Researcher: The target is 2-amino-4-hydroxy-6-hydroxymethyldihydropteridine diphosphokinase from Deinococcus.
Target sequence: MSLALIALGGNLGDVVSSFQFALDWLDELGTIQGKSSLYRTIPVGVVDAQEDYLNAVVSLETTLVPEELLEELLNIEHARGRERFIKNGARTLDLDLLAYDDLVLNTERLTLPHPRMWERAFVLKPLGDILPDWVHPLKGQKVWEAVSGLDLEGVELEAEVW
Starting binder: MDILEAYKIARRLARRIAAENPDIEYKYLKIDDWDDDEDNPRYVFKWFFKYNGKDYFAKIFVVKKGGKVEIKMEVYRL

Structure prediction before any mutation:
């Protein structure tokens, strides 16, 4: 059994429904151990072409190896995106594999930990909800420490329960 | 029947076959195509696996017709 950290994002349609679709699928792949609050990420500037993004992070206890888990995340995105594509042609669900235990991996398809997770307030803030003491295997820093030093502008709590 | 229900059916079949056959290494299951027609939904998955070190895939068809779910599998060598 391993623990995977997965980021959820979306900005089209009923985003909470899209996230719930993903969680229902992830339940087939393992046991969700943590589910963060839901956060709203506000784009810089006033632009009417894009809706605000919603973000969350979950942790999944699983027996799937990282490459198999990646394929399942792609299945989930594909299944949800195709249902919504004809309506708007926009992104309904983004799933990112952030980490898999303390594994450091760098292949053509998969880099772990996710190369930009430590720079993203919309990842670290929700990750801090569920795993404040998790240590980045390359940086040696805990999540709560990274959050304390991060500019949280534009990342707002949307809902604690969803 | 929706895509997740069909996926569960296909995954359980692939996992059972792999568990019953020690020469099979389960690799992954991928959505190939589907038609979620209200009356006769049809879902197709590709299950990638190894058998005696060689790569194969199976198309697993999950179809609901007249209230009954039917499953068909076709095996291909890569």
Every structure here is modelled, and each effect comes from comparing how a structure prediction model rates the interfaces; nothing is measured. Take R11Y + K27H + D33E + W34D. On the binder's helix 1, Arg11 forms a salt bridge with target Glu28. Lys27, in a loop, only grazes target Glu68. On strand 1, Asp33 pairs with target Arg82, while Trp34 packs on target His78, Ala79 and Arg82 and makes a backbone hydrogen bond to Arg82. What happens?

Modeller: A large predicted loss, so the starting design stays the running best. Tyr11 packs on Glu28 and Leu29 without a charge pair, His27 still only grazes Glu68, Glu33 holds nothing steadily, and Asp34 takes over the salt bridge with Arg82. Swapping Trp34's broad packing for a small charged group may hurt, but four changes came together and none can be blamed alone.

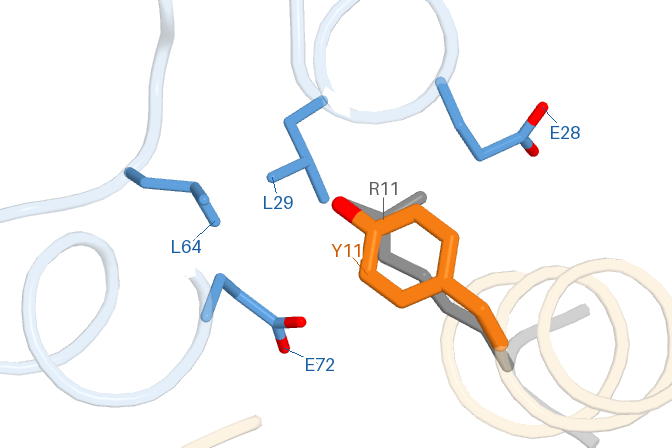
R11Y, with the old side chain gray, the new one orange and target Glu28, Leu29, Leu64 and Glu72 blue. Each close-up shows one of several predicted models, with close polar atoms joined by dashes; the text counts only contacts that most of the models share.

Researcher: Next, L4S + L29K. Leu4, on helix 1, packs on target Asp24 and Trp25. Leu29, on strand 1, makes a backbone hydrogen bond to target Asn75.

Modeller: The mutant is dropped after a large predicted loss. The model finds no placement it trusts, so new contacts can't be read. Small, polar serine probably gives up the greasy packing on Trp25, though the share owed to Lys29 is unknown.

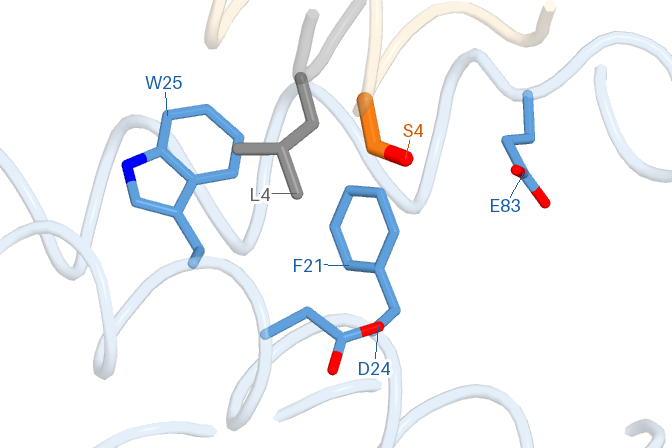
L4S near target Phe21, Asp24, Trp25 and Glu83.

Researcher: What about D33W + W34D, which changes the Arg82 salt bridge and the neighbouring tryptophan's packing together?

Modeller: The running best stands, as this mutant shows a predicted loss. Trp33 packs on His78 and Arg82 and hydrogen-bonds with His78, but Asp34 has no steady contact. The likely reason is that one new aromatic does not make up for both the lost charge pair and the lost packing at 34.

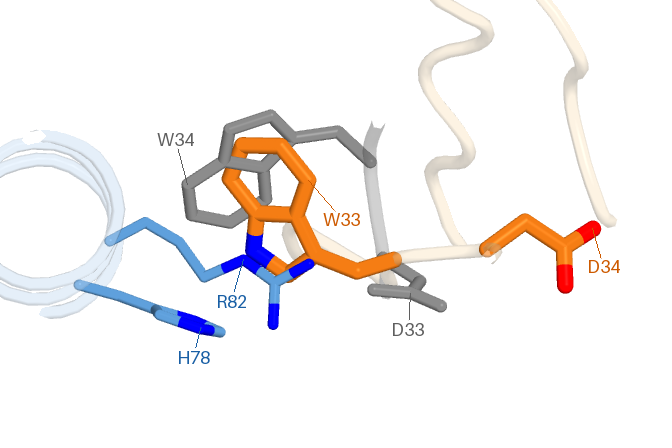
D33W and W34D beside target His78 and Arg82, with the old binder laid onto the new pose.

Researcher: Now Y7R + K30R. Tyr7, on helix 1, packs on target Trp25 and Glu72 and hydrogen-bonds with Glu72. Lys30, on strand 1, forms a salt bridge with target Glu71.

Modeller: Here the predicted loss is large, and neither change is kept. Arg7 keeps the packing and gains a salt bridge with Glu72. Arg30 keeps its pairing with Glu71 but comes close to target Arg109, a like charge. Meanwhile binder Ile3 loses its packing on Phe21 and Ala79. That repulsion and lost packing may outweigh the new salt bridge, though the two changes can't be separated.

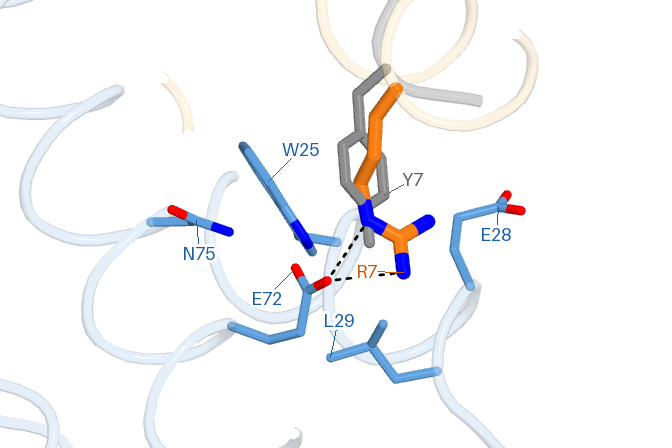
Y7R near target Trp25, Glu28, Leu29, Glu72 and Asn75.

Researcher: And Y7F + D33A? Tyr7 has its hydrogen bond with Glu72, and Asp33 its salt bridge with Arg82.

Modeller: A predicted loss; the running best is unchanged. Phe7 still packs on Trp25 and Glu72 without the hydrogen bond, and Ala33 touches nothing steadily. Each change removes a polar partner, which probably costs something, but the pair doesn't show which matters more.

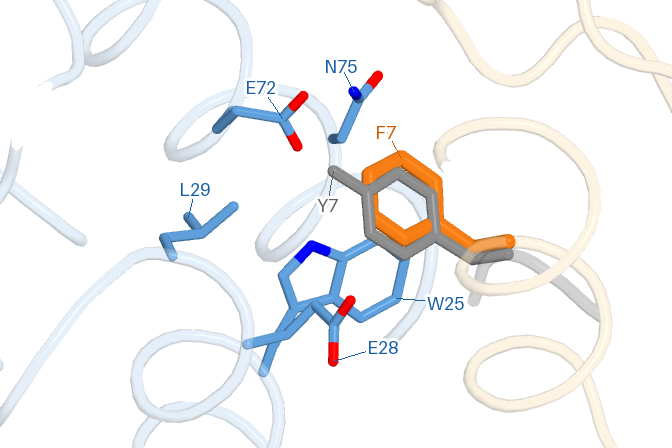
Y7F near target Trp25, Glu28, Leu29, Glu72 and Asn75.

Researcher: Consider F61Y by itself. Phe61 sits on strand 3 with no steady target contact.

Modeller: No predicted change to speak of, so it isn't carried forward. Tyr61 has no steady contact either. Elsewhere, Ile3 loses its packing on Trp25 and Trp34 its backbone hydrogen bond to Arg82; the contacts don't explain why the result still comes out level.

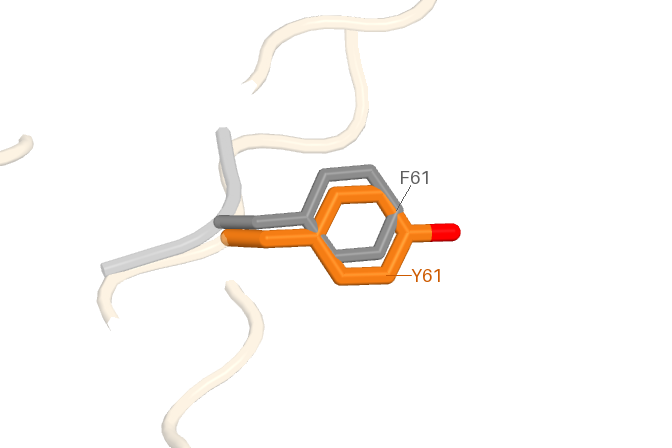
F61Y, with no target residue close enough to be drawn.

Researcher: I71V is another single change, on strand 4, where Ile71 has no steady target contact.

Modeller: The prediction is essentially level, and the running best stays as it is. Val71 also stays clear of the target. Isoleucine and valine are both greasy and close in size, so a small effect is plausible.

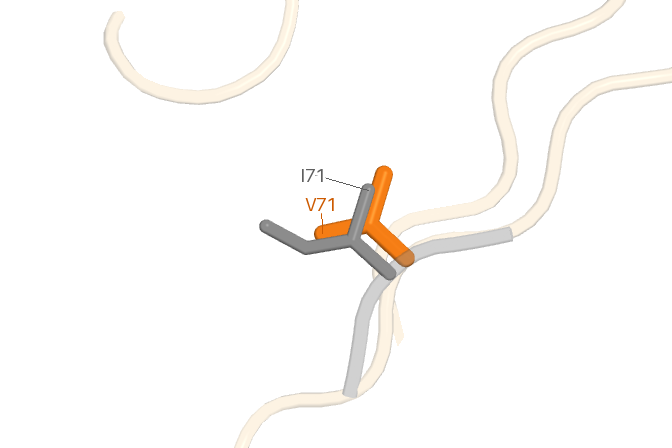
I71V, with no target residue close enough to be drawn.

Researcher: Try K8R + K30L. Lys8, on helix 1, packs on target Glu28, and Lys30 forms its salt bridge with Glu71.

Modeller: This mutant takes a predicted loss and goes no further. Arg8 adds a salt bridge with Glu28, while Leu30 packs on Glu71 and Asn75. Binder Arg12 and Arg15 lose their salt bridges with Glu28 and Glu68. Uncharged leucine can't pair with Glu71, a likely part of the cost, but Arg8 came along too.

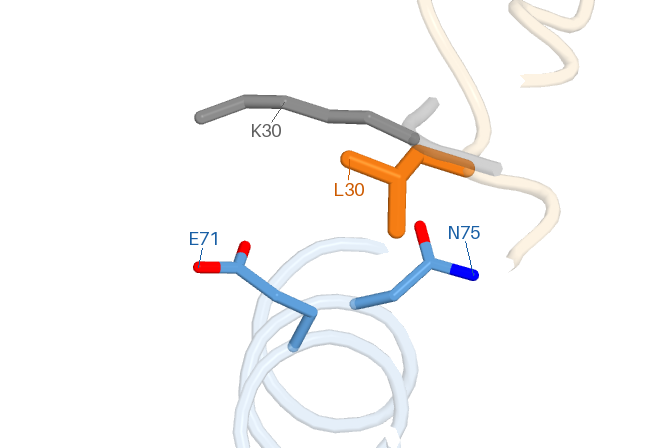
K30L beside target Glu71 and Asn75.

Researcher: Then Y7E alone, at the tyrosine that packs on Trp25 and Glu72 and hydrogen-bonds with Glu72.

Modeller: A large predicted loss, and this time a single change accounts for it. The running best remains. No trusted placement emerges, so Glu7's contacts are unknown. The probable reason is like charge: a glutamate would face target Glu72.

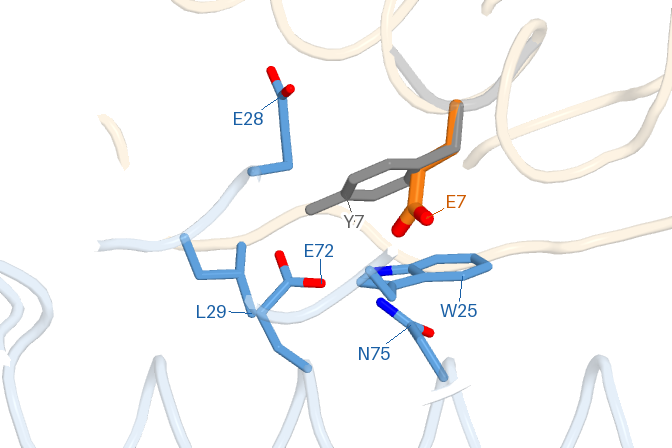
Y7E near target Trp25, Glu28, Leu29, Glu72 and Asn75, with the variant laid onto the earlier design's pose.

Researcher: R11K + R12Y + Y28I + K30R covers more ground. Arg11 and Arg12 both form salt bridges with Glu28, Tyr28 on strand 1 packs on Glu71, and Lys30 pairs with Glu71.

Modeller: It is set aside with a predicted loss. Lys11 pairs with Glu72 instead, Tyr12 has no steady contact, Ile28 still packs on Glu71, and Arg30 keeps its salt bridge but again nears Arg109. Arg15 also loses its pairing with Glu68. Fewer charge pairs against an acidic surface may explain it, without singling out one change.

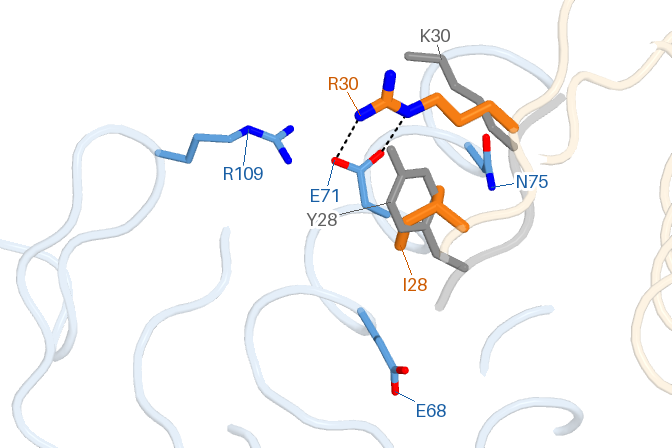
Y28I and K30R near target Glu68, Glu71, Asn75 and Arg109.

Researcher: How does L4Q + K8E + R11F + I31L do? Leu4 packs on Asp24 and Trp25, Lys8 packs on Glu28, and Arg11 pairs with Glu28. Ile31, on strand 1, packs on target Trp25, Asn75, His78 and Ala79 and makes a backbone hydrogen bond to Asn75.

Modeller: Predicted binding takes a large loss, and the running best holds. With no trusted placement, there are no new contacts to read. Glu8 would put a negative charge near Glu28, a plausible problem, but the other three changes may contribute.

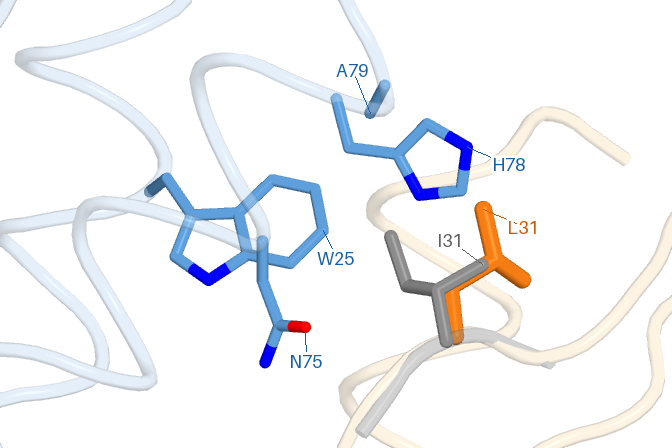
I31L near target Trp25, Asn75, His78 and Ala79, with the variant laid onto the earlier design's pose.

Researcher: R11V + L29S + I31Y + D33Y touches the same strand. The residues replaced supply the Glu28 salt bridge, a backbone hydrogen bond to Asn75, Ile31's packing and backbone bond, and the Arg82 salt bridge.

Modeller: Another large predicted loss, with nothing kept. Again the placement is unreliable. Val11 and Tyr33 carry no charge to pair with Glu28 and Arg82, which probably contributes; the separate effects stay unresolved.

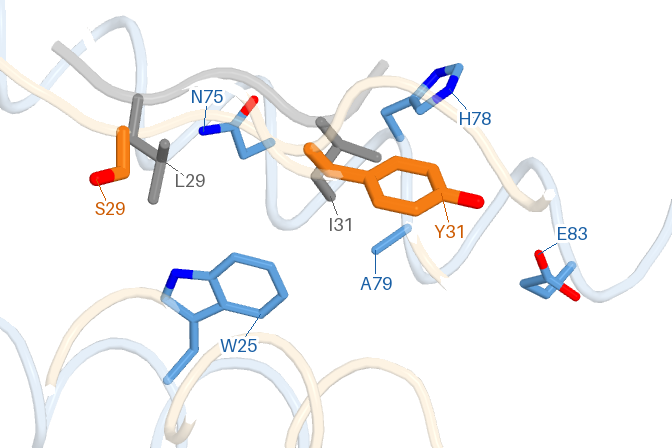
L29S and I31Y near target Trp25, Asn75, His78, Ala79 and Glu83.

Researcher: Take W34I alone. Trp34 packs on His78, Ala79 and Arg82 and makes a backbone hydrogen bond to Arg82.

Modeller: A predicted gain, and W34I becomes the running best. Ile34 packs on Arg82 only, so the contact list shrinks and doesn't explain the result. Perhaps a smaller side chain that is still greasy relieves crowding.

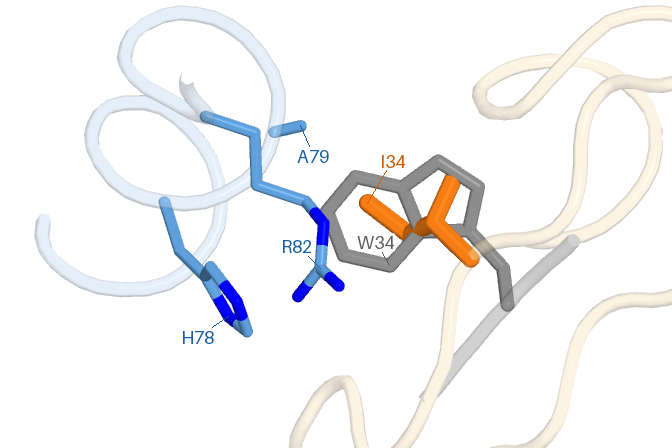
W34I near target His78, Ala79 and Arg82.

Researcher: On top of that, Y7A + Y28F. Tyr7 packs on Trp25 and Glu72 and hydrogen-bonds with Glu72; Tyr28 packs on Glu71.

Modeller: The running best moves again, with a predicted gain for the pair. Ala7 keeps only Trp25, but binder Arg11 now forms a salt bridge with Glu72. Phe28 packs on Glu67, Glu68 and Glu71. Small alanine may leave room for Arg11, though neither change can claim the gain alone.

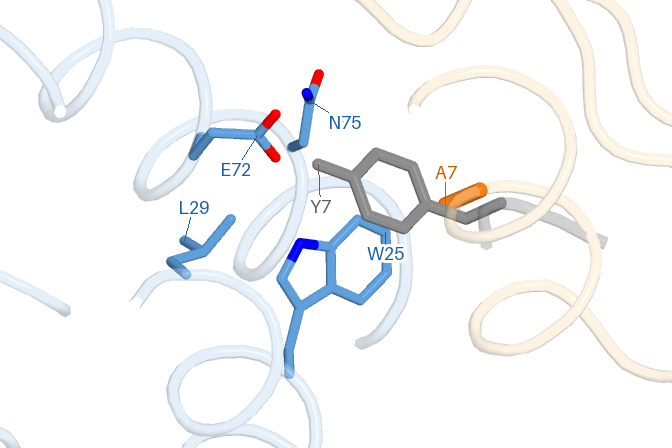
Y7A near target Trp25, Leu29, Glu72 and Asn75.

Researcher: Now F28Y + D35N + E38P + I71V. Phe28 packs on Glu67, Glu68 and Glu71. Asp35 on strand 1, Glu38 in a loop and Ile71 on strand 4 have no steady target contact.

Modeller: This gives a predicted gain, and all four changes are carried forward. Tyr28 keeps the same three contacts, and the other new residues still touch nothing steadily. The contacts therefore don't explain the improvement, and it belongs to the set.

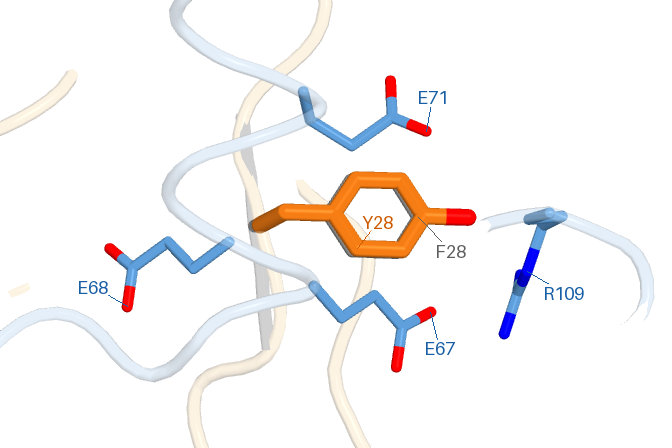
F28Y near target Glu67, Glu68, Glu71 and Arg109.

Researcher: And D55P + V63E, both on strand 3, where neither old residue has a steady target contact?

Modeller: A predicted loss, so the running best stays. Pro55 and Glu63 don't touch the target steadily either. Proline often disturbs strands, so the binder's own fold may suffer, but the contacts can't confirm that.

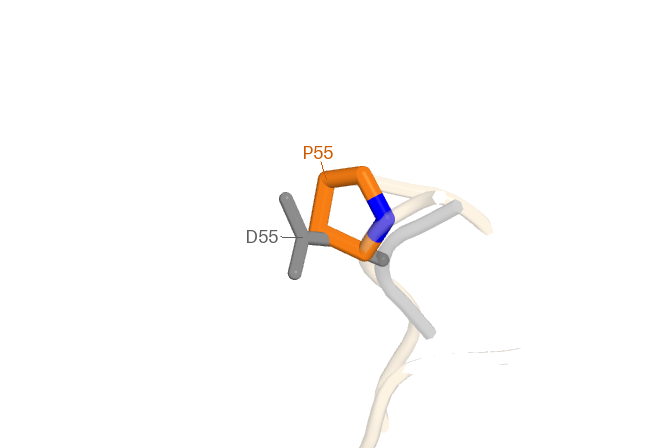
D55P, with no target residue close enough to be drawn.

Researcher: Which design stands at the end?

Modeller: The start plus Y7A + W34I + D35N + E38P + I71V, with Tyr28 back in place. It shows a large predicted gain over the start.
Final binder: MDILEAAKIARRLARRIAAENPDIEYKYLKIDDINDDPDNPRYVFKWFFKYNGKDYFAKIFVVKKGGKVEVKMEVYRL

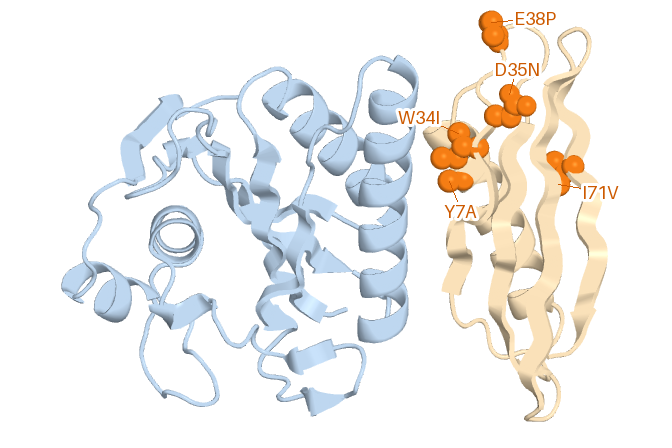
The whole final complex, with the target pale blue, the binder pale orange and the side chains that differ from the start as orange spheres.

Researcher: So what does this target want from a binder?

Modeller: The predictions favor a greasy helix edge, with Ile3 and Leu4 against Phe21, Trp25 and Ala79; polar replacements of Leu4 appear only in losing mutants. Position 7 does best small, as alanine, and glutamate there is the clearest thing to avoid. Basic residues at 8, 11 and 15 suit acidic Glu28, Glu72 and Glu68.

On strand 1, position 28 favors an aromatic, tyrosine or phenylalanine, and lysine at 30 pairs with Glu71. Isoleucine at 31 packs on Asn75, His78 and Ala79. At 34, isoleucine beats tryptophan, and aspartate appears only in losing mutants. Keeping Asp33 is the cautious choice: every replacement sits in a losing mutant, although its salt bridge is absent from the final interface. Most of these losses came from combined changes, so only Y7E and W34I give verdicts on a single contact residue.